The target was the ribosomal silencing factor RsfS.

Target sequence: MDNKLMELVEKIVQVIDDKHGEDILALDISKVSSICDYFIITTGASIRQVKSICDEIEDQLAKIDVIPRHKEGYHNGKWILLDYGDIVIHIFHEEDRGFYSLERIWKDAEIVNIDKAVKDNI

Starting minibinder sequence: MTKEEKREEILTRIGKLDLMYEILMAMADEIEDPEERKEEREPIEAPYQAPRRELMRELEEVNQ

Predicted starting complex, target first:
Amino acid sequence: MDNKLMELVEKIVQVIDDKHGEDILALDISKVSSICDYFIITTGASIRQVKSICDEIEDQLAKIDVIPRHKEGYHNGKWILLDYGDIVIHIFHEEDRGFYSLERIWKDAEIVNIDKAVKDNI
Amino acid sequence: MTKEEKREEILTRIGKLDLMYEILMAMADEIEDPEERKEEREPIEAPYQAPRRELMRELEEVNQ
């Protein structure tokens, strides 16, 4: 168990939640592939919000000296991949989100409990 | 960074994008109704194309 890495996952989820990202999901993919340990998935209601979520993650993590290795798809804004090495964040535009429901994703990867990181307003 | 190191970096970036794409497509392919399956696959395919093409172009440039 990697507590430092999980703390970073929880911080990223909190940042996404603060920016009102929807359908936040964290997956442990370390058993599925060796390319990284976690995917974090979220949806923005508009392309502008998708980019805003991405920008805020970068801004907040930069304050703790965590810099992304790569960023893919930012120009288009329908699917942004933000790559921090062991953690990869996927930010989708709402038109593409209906397919990414939590019930459909959990079968293939272990869902990470992120309840502590989400400031639940339901 | 060596040519081989650059190539491996780009392949890893493609792999991260492709893994998420494969997960989503596997879920869509569980749908038995062909028309519903097509409707679920299309929103995955469209936003995948542009970043994948950009990465492939970078890979081709390194290989030259």

All structures and outcomes here were computed, not measured, and reflect how a structure prediction model judged each variant's interface.

Candidate 1 changed the binder's first helix by E to L at position 9, K to I at position 16 and M to V at position 20, and was predicted to be strongly deleterious. In the starting template, E9 had hydrogen-bonded to the target's H70, K16 had formed a salt bridge with its D83, and M20 had nestled among its F39, I41, W79, H90 and F92. The variant could not be placed reliably, and no single mutation could be blamed.

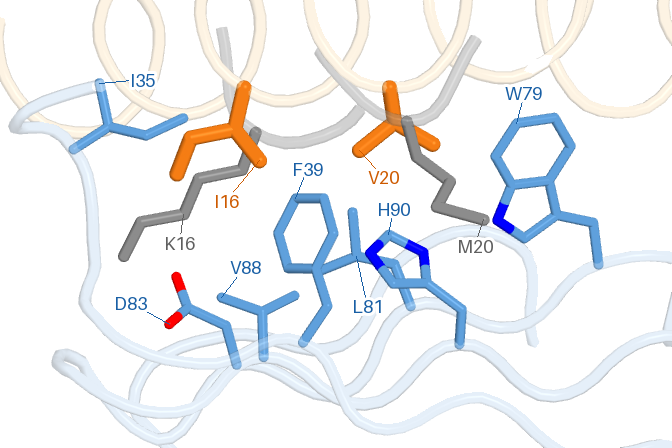
K to I at position 16 and M to V at position 20, overlaid on the template's pose near target F39, W79 and D83, with old side chains gray, new ones orange and target residues blue. Each close-up shows one of several predicted models, with close polar atoms joined by dashes; some don't hold up in repeat predictions, and the text doesn't count them.

With Y to R at position 48, in the second helix, candidate 2 was far less likely to bind, by the model. The tyrosine had rested against the target's W79, and with arginine no dependable binding arrangement emerged. A flexible, charged side chain was probably a poor substitute for an aromatic ring beside that tryptophan.

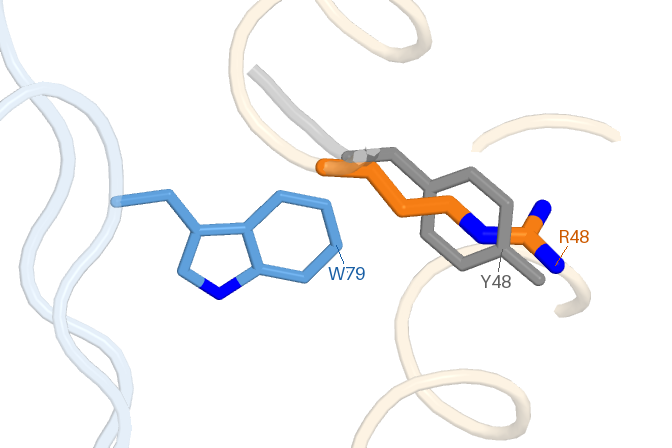
Y to R at position 48, beside target W79.

Candidate 3 combined M to N at position 20, Y to M at position 21 and E to W at position 40. The modelled interface deteriorated sharply, leaving the binder's placement uncertain. Y21 had only grazed target W79, while E40 had touched target F99 and formed a salt bridge with R104. Putting polar asparagine into M20's hydrophobic surroundings was a plausible cost, as was losing that bridge.

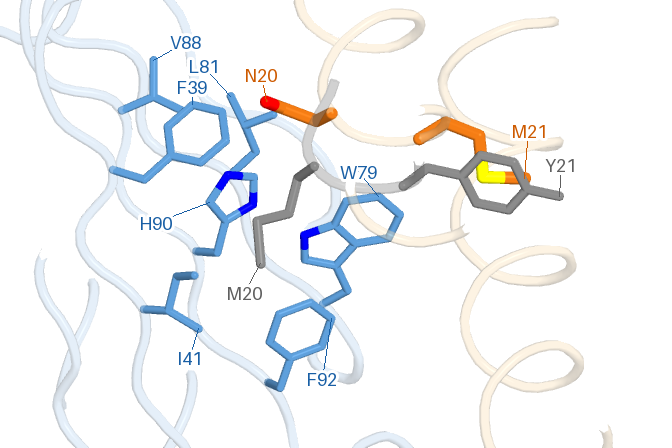
M to N at position 20 and Y to M at position 21, near target F39, W79 and F92.

Candidate 4, P to R at position 43, was predicted to be beneficial and became the template. Proline had touched the target's D96 from the second helix; arginine kept that contact and also reached target F99. Elsewhere, binder E30 gained a salt bridge to target K107. A long, positive side chain may have suited the acidic loop, and removing proline may also have steadied the helix.

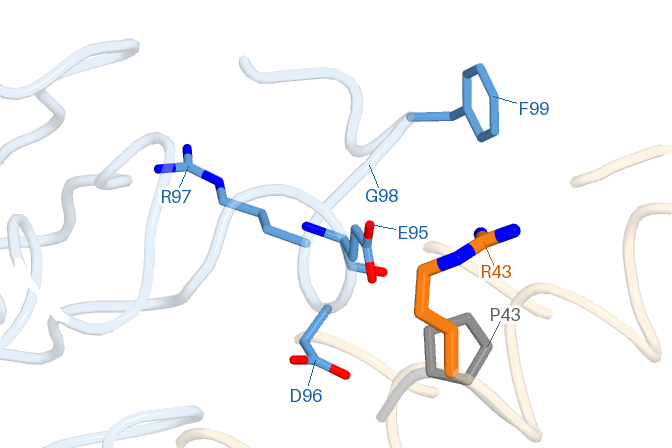
P to R at position 43, with target E95, D96 and F99.

In candidate 5, K to L at position 16, M to I at position 20 and P to A at position 47 made predicted binding much less likely. No trustworthy complex was obtained. Leucine could reproduce neither K16's salt bridge to target D83 nor its hydrogen bond to the backbone of target G85. Branched isoleucine may have fitted poorly where flexible methionine had lain, and alanine offered less surface than P47 had set against target K78 and W79. These effects could not be separated.

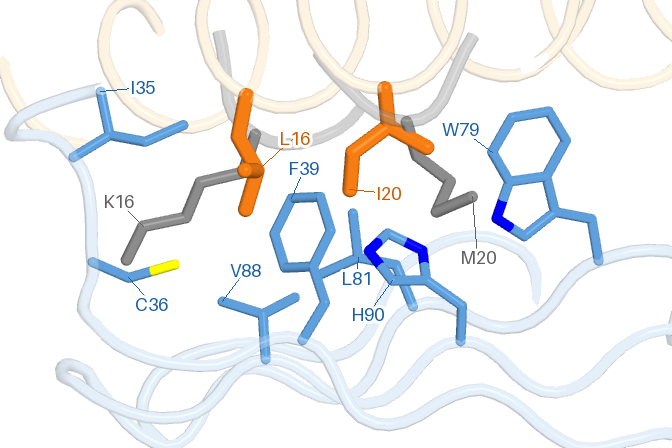
K to L at position 16 and M to I at position 20, overlaid on the template's pose near target I35, F39 and V88.

Candidate 6 carried L to W at position 24, E to W at position 30 and R to S at position 43, a set predicted to be highly deleterious. L24 had lain against target W79 and F92, where tryptophan may have been too bulky. The other mutations removed the side chains that had reached target K107, D96 and F99. The model could not position this variant with confidence, so the cause stayed open.

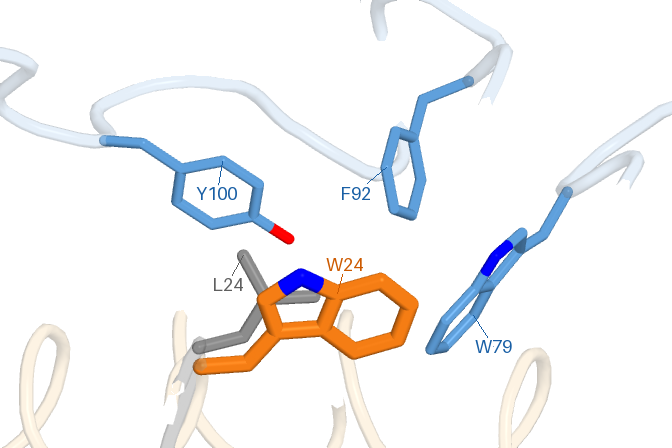
L to W at position 24, overlaid on the template's pose beside target W79, F92 and Y100.

Candidate 7 introduced R to I at position 13, L to Y at position 17 and Y to Q at position 48, and the modelled interface deteriorated severely. On the first helix, R13 had formed a salt bridge with target E72, and L17 had contacted target W79 and L81; Y48 had met W79 from the second. Disturbing charge pairing and nonpolar packing together may explain why no clear binding mode remained.

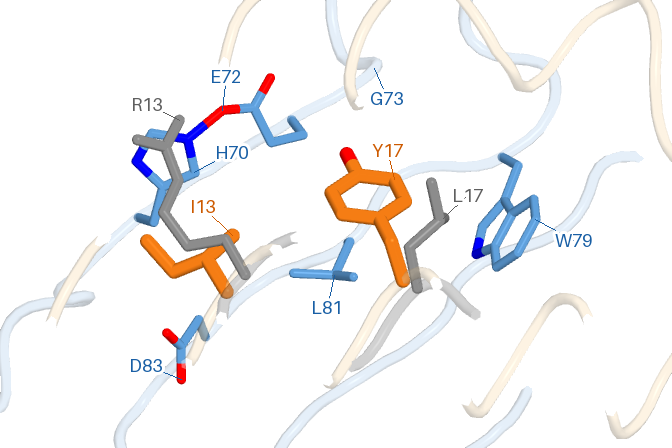
L to Y at position 17 and R to I at position 13, near target E72, W79 and L81.

I to L at position 23, candidate 8, was predicted to be neutral and was not kept. Leucine preserved this first-helix residue's contact with target F39 and added one with W106. The two equally sized hydrophobic side chains seemed interchangeable here, and the extra contact brought no evident gain.

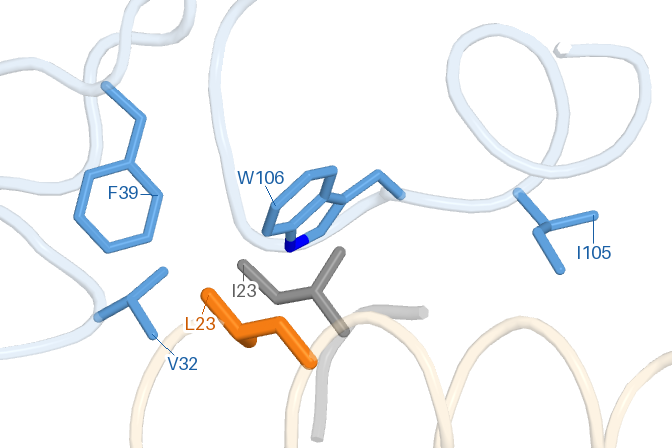
I to L at position 23, with target F39 and W106.

Candidate 9 made the mutation R to E at position 13. By the model, it was much less likely to bind, and its orientation on the target was unresolved. Arginine had lain against target H70 while pairing with E72. Reversing the charge removed that attraction and probably added repulsion from E72 and the nearby D83.

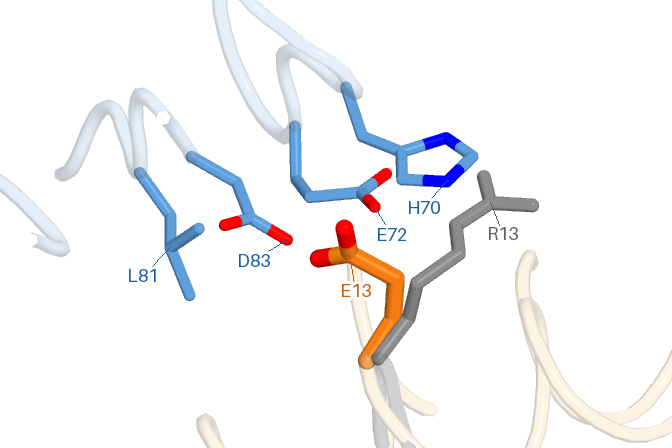
R to E at position 13, overlaid on the template's pose near target H70, E72 and D83.

For candidate 10, P to E at position 47, the prediction was strongly deleterious. Proline had sat against target K78 and W79, whereas glutamate only brushed target W79, F92 and H93. Although an acid might seem a natural partner for K78, no salt bridge appeared. This site apparently preferred proline's compact, nonpolar ring, so replacing a helical proline was no general recipe.

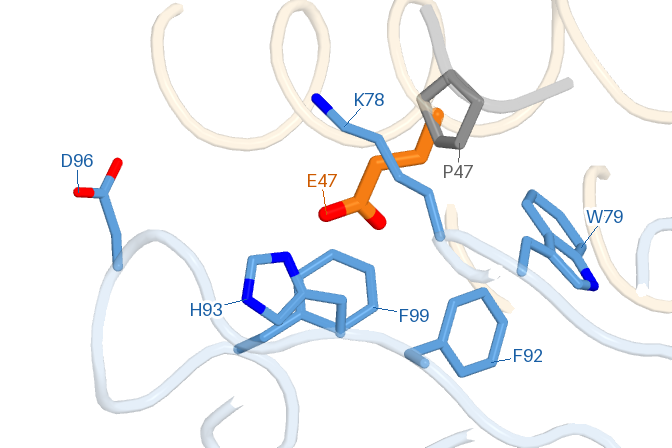
P to E at position 47, with target K78, W79, F92 and H93.

Candidate 11 brought together R to Y at position 13, R to Q at position 43 and I to K at position 44. Its modelled interface deteriorated greatly, with no reliable placement. Tyrosine could not supply R13's charge to target E72, which may have contributed. But R43's contacts with target D96 and F99 were also at stake, as was I44's light touch on W79.

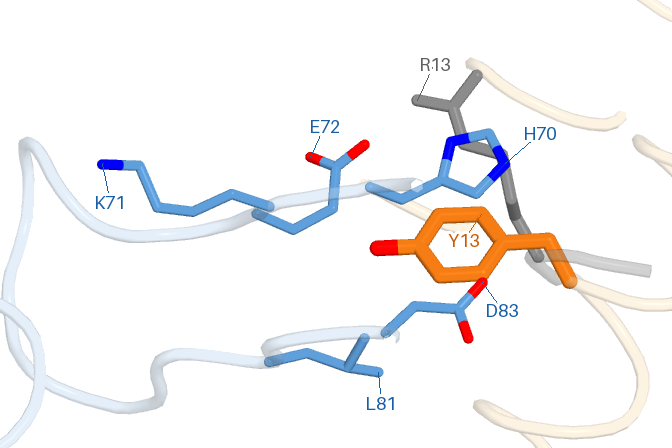
R to Y at position 13, near target H70, E72 and D83.

E to L at position 9, made alone in candidate 12, was predicted to be deleterious. Glutamate had hydrogen-bonded to target H70, while leucine made no persistent contact, and the bridge from binder E30 to target K107 also disappeared. The histidine seemed to favor a polar partner. The penalty was smaller than in candidate 1, suggesting that the mutations at positions 16 or 20 had added to that loss.

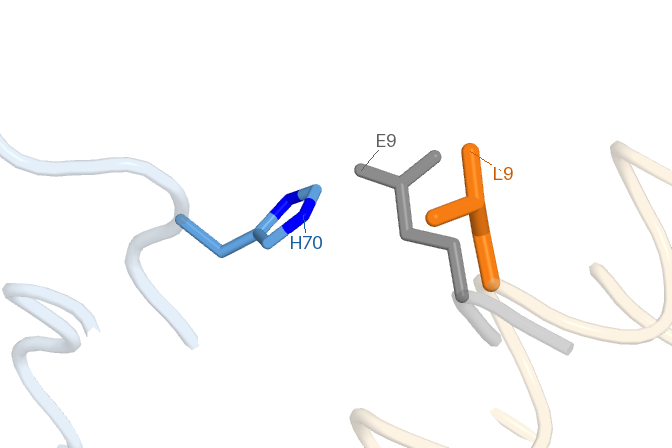
E to L at position 9, beside target H70.

Candidate 13 combined I to L at position 23, M to A at position 27 and P to I at position 51. The modelled interface improved greatly, and this became the template. L23 again touched target F39 and W106, and A27 met target S101 where methionine had met R104 and I105. On the second helix, P51 had scarcely reached target G73, but I51 lay against E72, G73 and W79. Binder E30 lost its bridge to target K107, and binder L55 its packing against target E72.

Since the mutation at position 23 had been neutral alone, the gain probably came from the others or from the combination. Added hydrophobic packing around target W79 was a plausible reason, though position 51 was not tested separately.

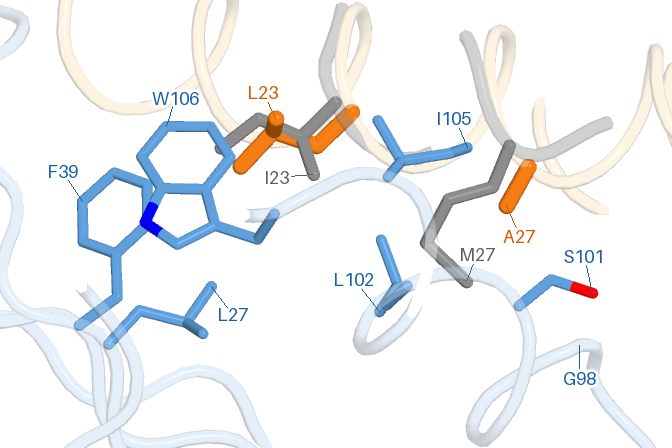
M to A at position 27 and I to L at position 23, with target F39, S101, I105 and W106.

Candidate 14, R to M at position 13, was far less likely to bind, by the model. Methionine touched target H70, E72, L81 and D83, and binder L55 regained its contact with E72. However, the salt bridge to E72 was gone, along with binder E9's hydrogen bond to H70. Wider packing apparently could not replace these polar interactions, consistent with every earlier candidate that lacked R13.

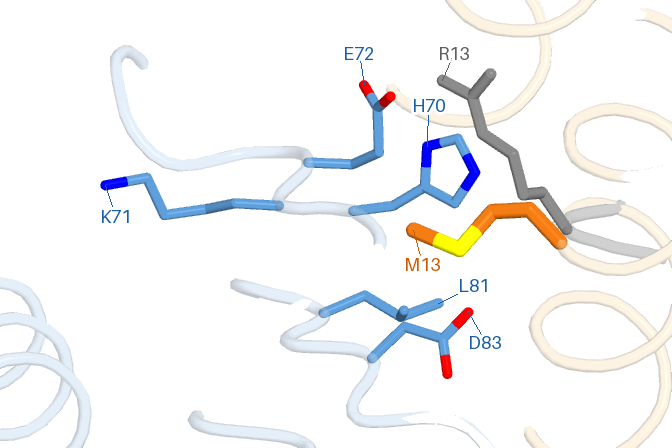
R to M at position 13, among target H70, E72, L81 and D83.

In candidate 15, L to Y at position 23 left predicted binding essentially unchanged, and the template kept leucine. Tyrosine contacted the same target residues, F39 and W106. This aromatic patch seemed to have room for a larger ring without rewarding it.

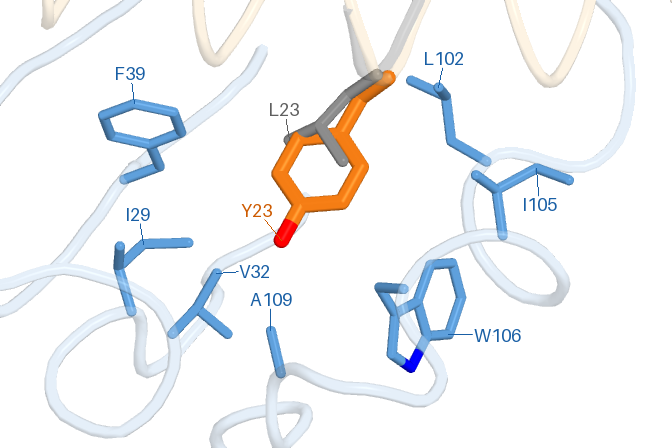
L to Y at position 23, near target F39, I105 and W106.

M to W at position 20, in candidate 16, was predicted to be severely deleterious. In the template, methionine had fitted among target F39, I41, W79, H90 and L102; with tryptophan the model found no convincing complex. The rigid double ring was probably too large. Together with the earlier valine, asparagine and isoleucine variants, each accompanied by other mutations, this suggested that shape mattered as well as hydrophobicity.

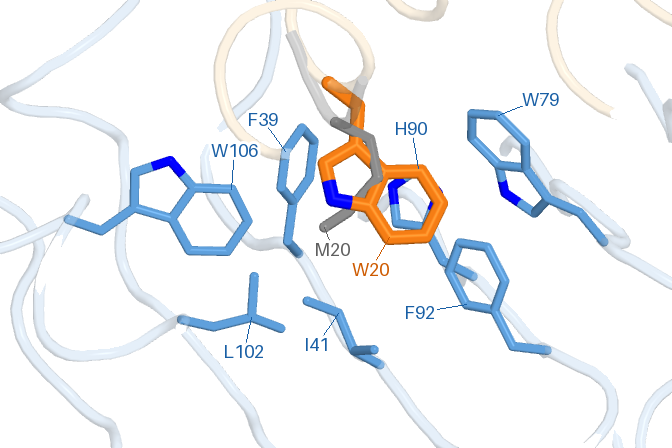
M to W at position 20, among target F39, I41, W79 and H90.

Candidate 17 carried E to K at position 9, L to H at position 23 and L to A at position 55. The modelled interface deteriorated drastically, and its geometry became uncertain. Lysine reversed the charge facing target H70, and histidine brought polarity to the site by target F39 and W106. L55 had only skimmed target E72, making it a less obvious suspect, though none was isolated.

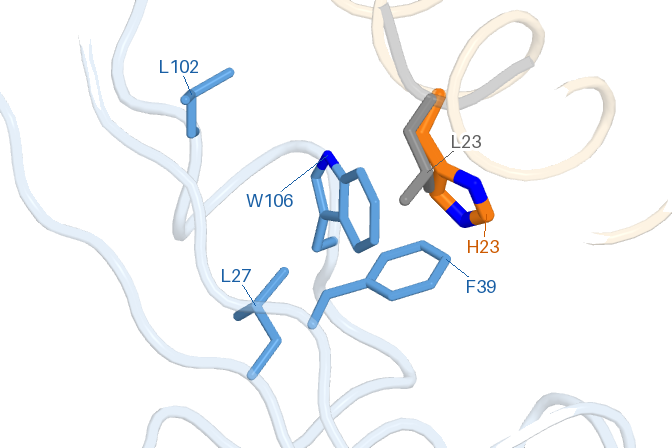
L to H at position 23, with target F39, L102 and W106.

Candidate 18, A to G at position 27, was neutral by the model and was not adopted. Alanine's contact with target S101 gave way to faint ones with Y100 and I105, and binder I51 lost its contact with target E72. The alanine's methyl group therefore seemed to contribute little.

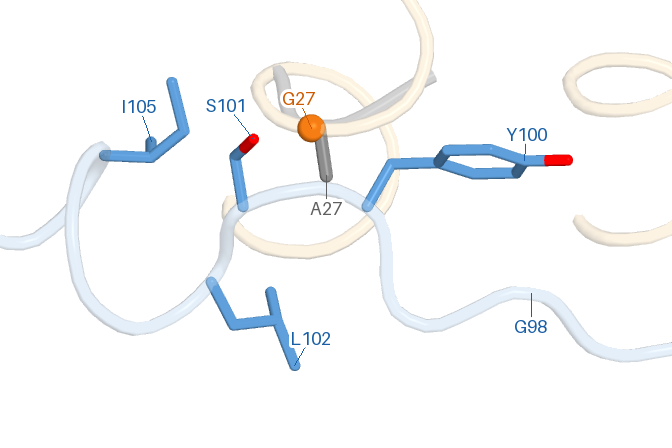
A to G at position 27, near target Y100, S101 and I105.

The best design overall was candidate 13, which had a confidently modelled interface and was predicted to be far more likely to bind than the start. It carried I to L at position 23, M to A at position 27, P to R at position 43 and P to I at position 51.

Final sequence: MTKEEKREEILTRIGKLDLMYELLMAAADEIEDPEERKEERERIEAPYQAIRRELMRELEEVNQ

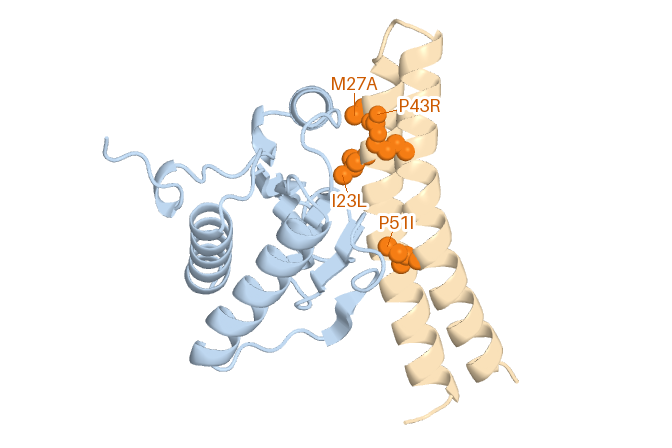
The whole final complex, with the target pale blue, the binder pale orange and side chains that differ from the start as orange spheres.

The predictions favored a hydrophobic center laid across the target's strands. Flexible M20 sat among target F39, I41, W79 and H90, while binder L17, L24, P47, Y48 and I51 gathered around W79. Single mutations supported methionine at position 20, compact proline at 47 and an aromatic ring at 48; the case for aliphatic side chains at 17, 24 and 51 rested on contacts and combined mutations.

Beside that center, the predictions favored matched polar partners: binder R13 for target E72, binder E9 for target H70 and, on less direct evidence, binder K16 for target D83. Arginine at position 43 helped when introduced, although it was not among the final design's contacts. Position 23 tolerated isoleucine, leucine or tyrosine, and position 27 needed no large side chain. The changes to avoid, by the model, were trading those polar partners for hydrophobic residues, reversing the charge at position 13, putting tryptophan at position 20, and placing charged side chains against target W79 at positions 47 and 48.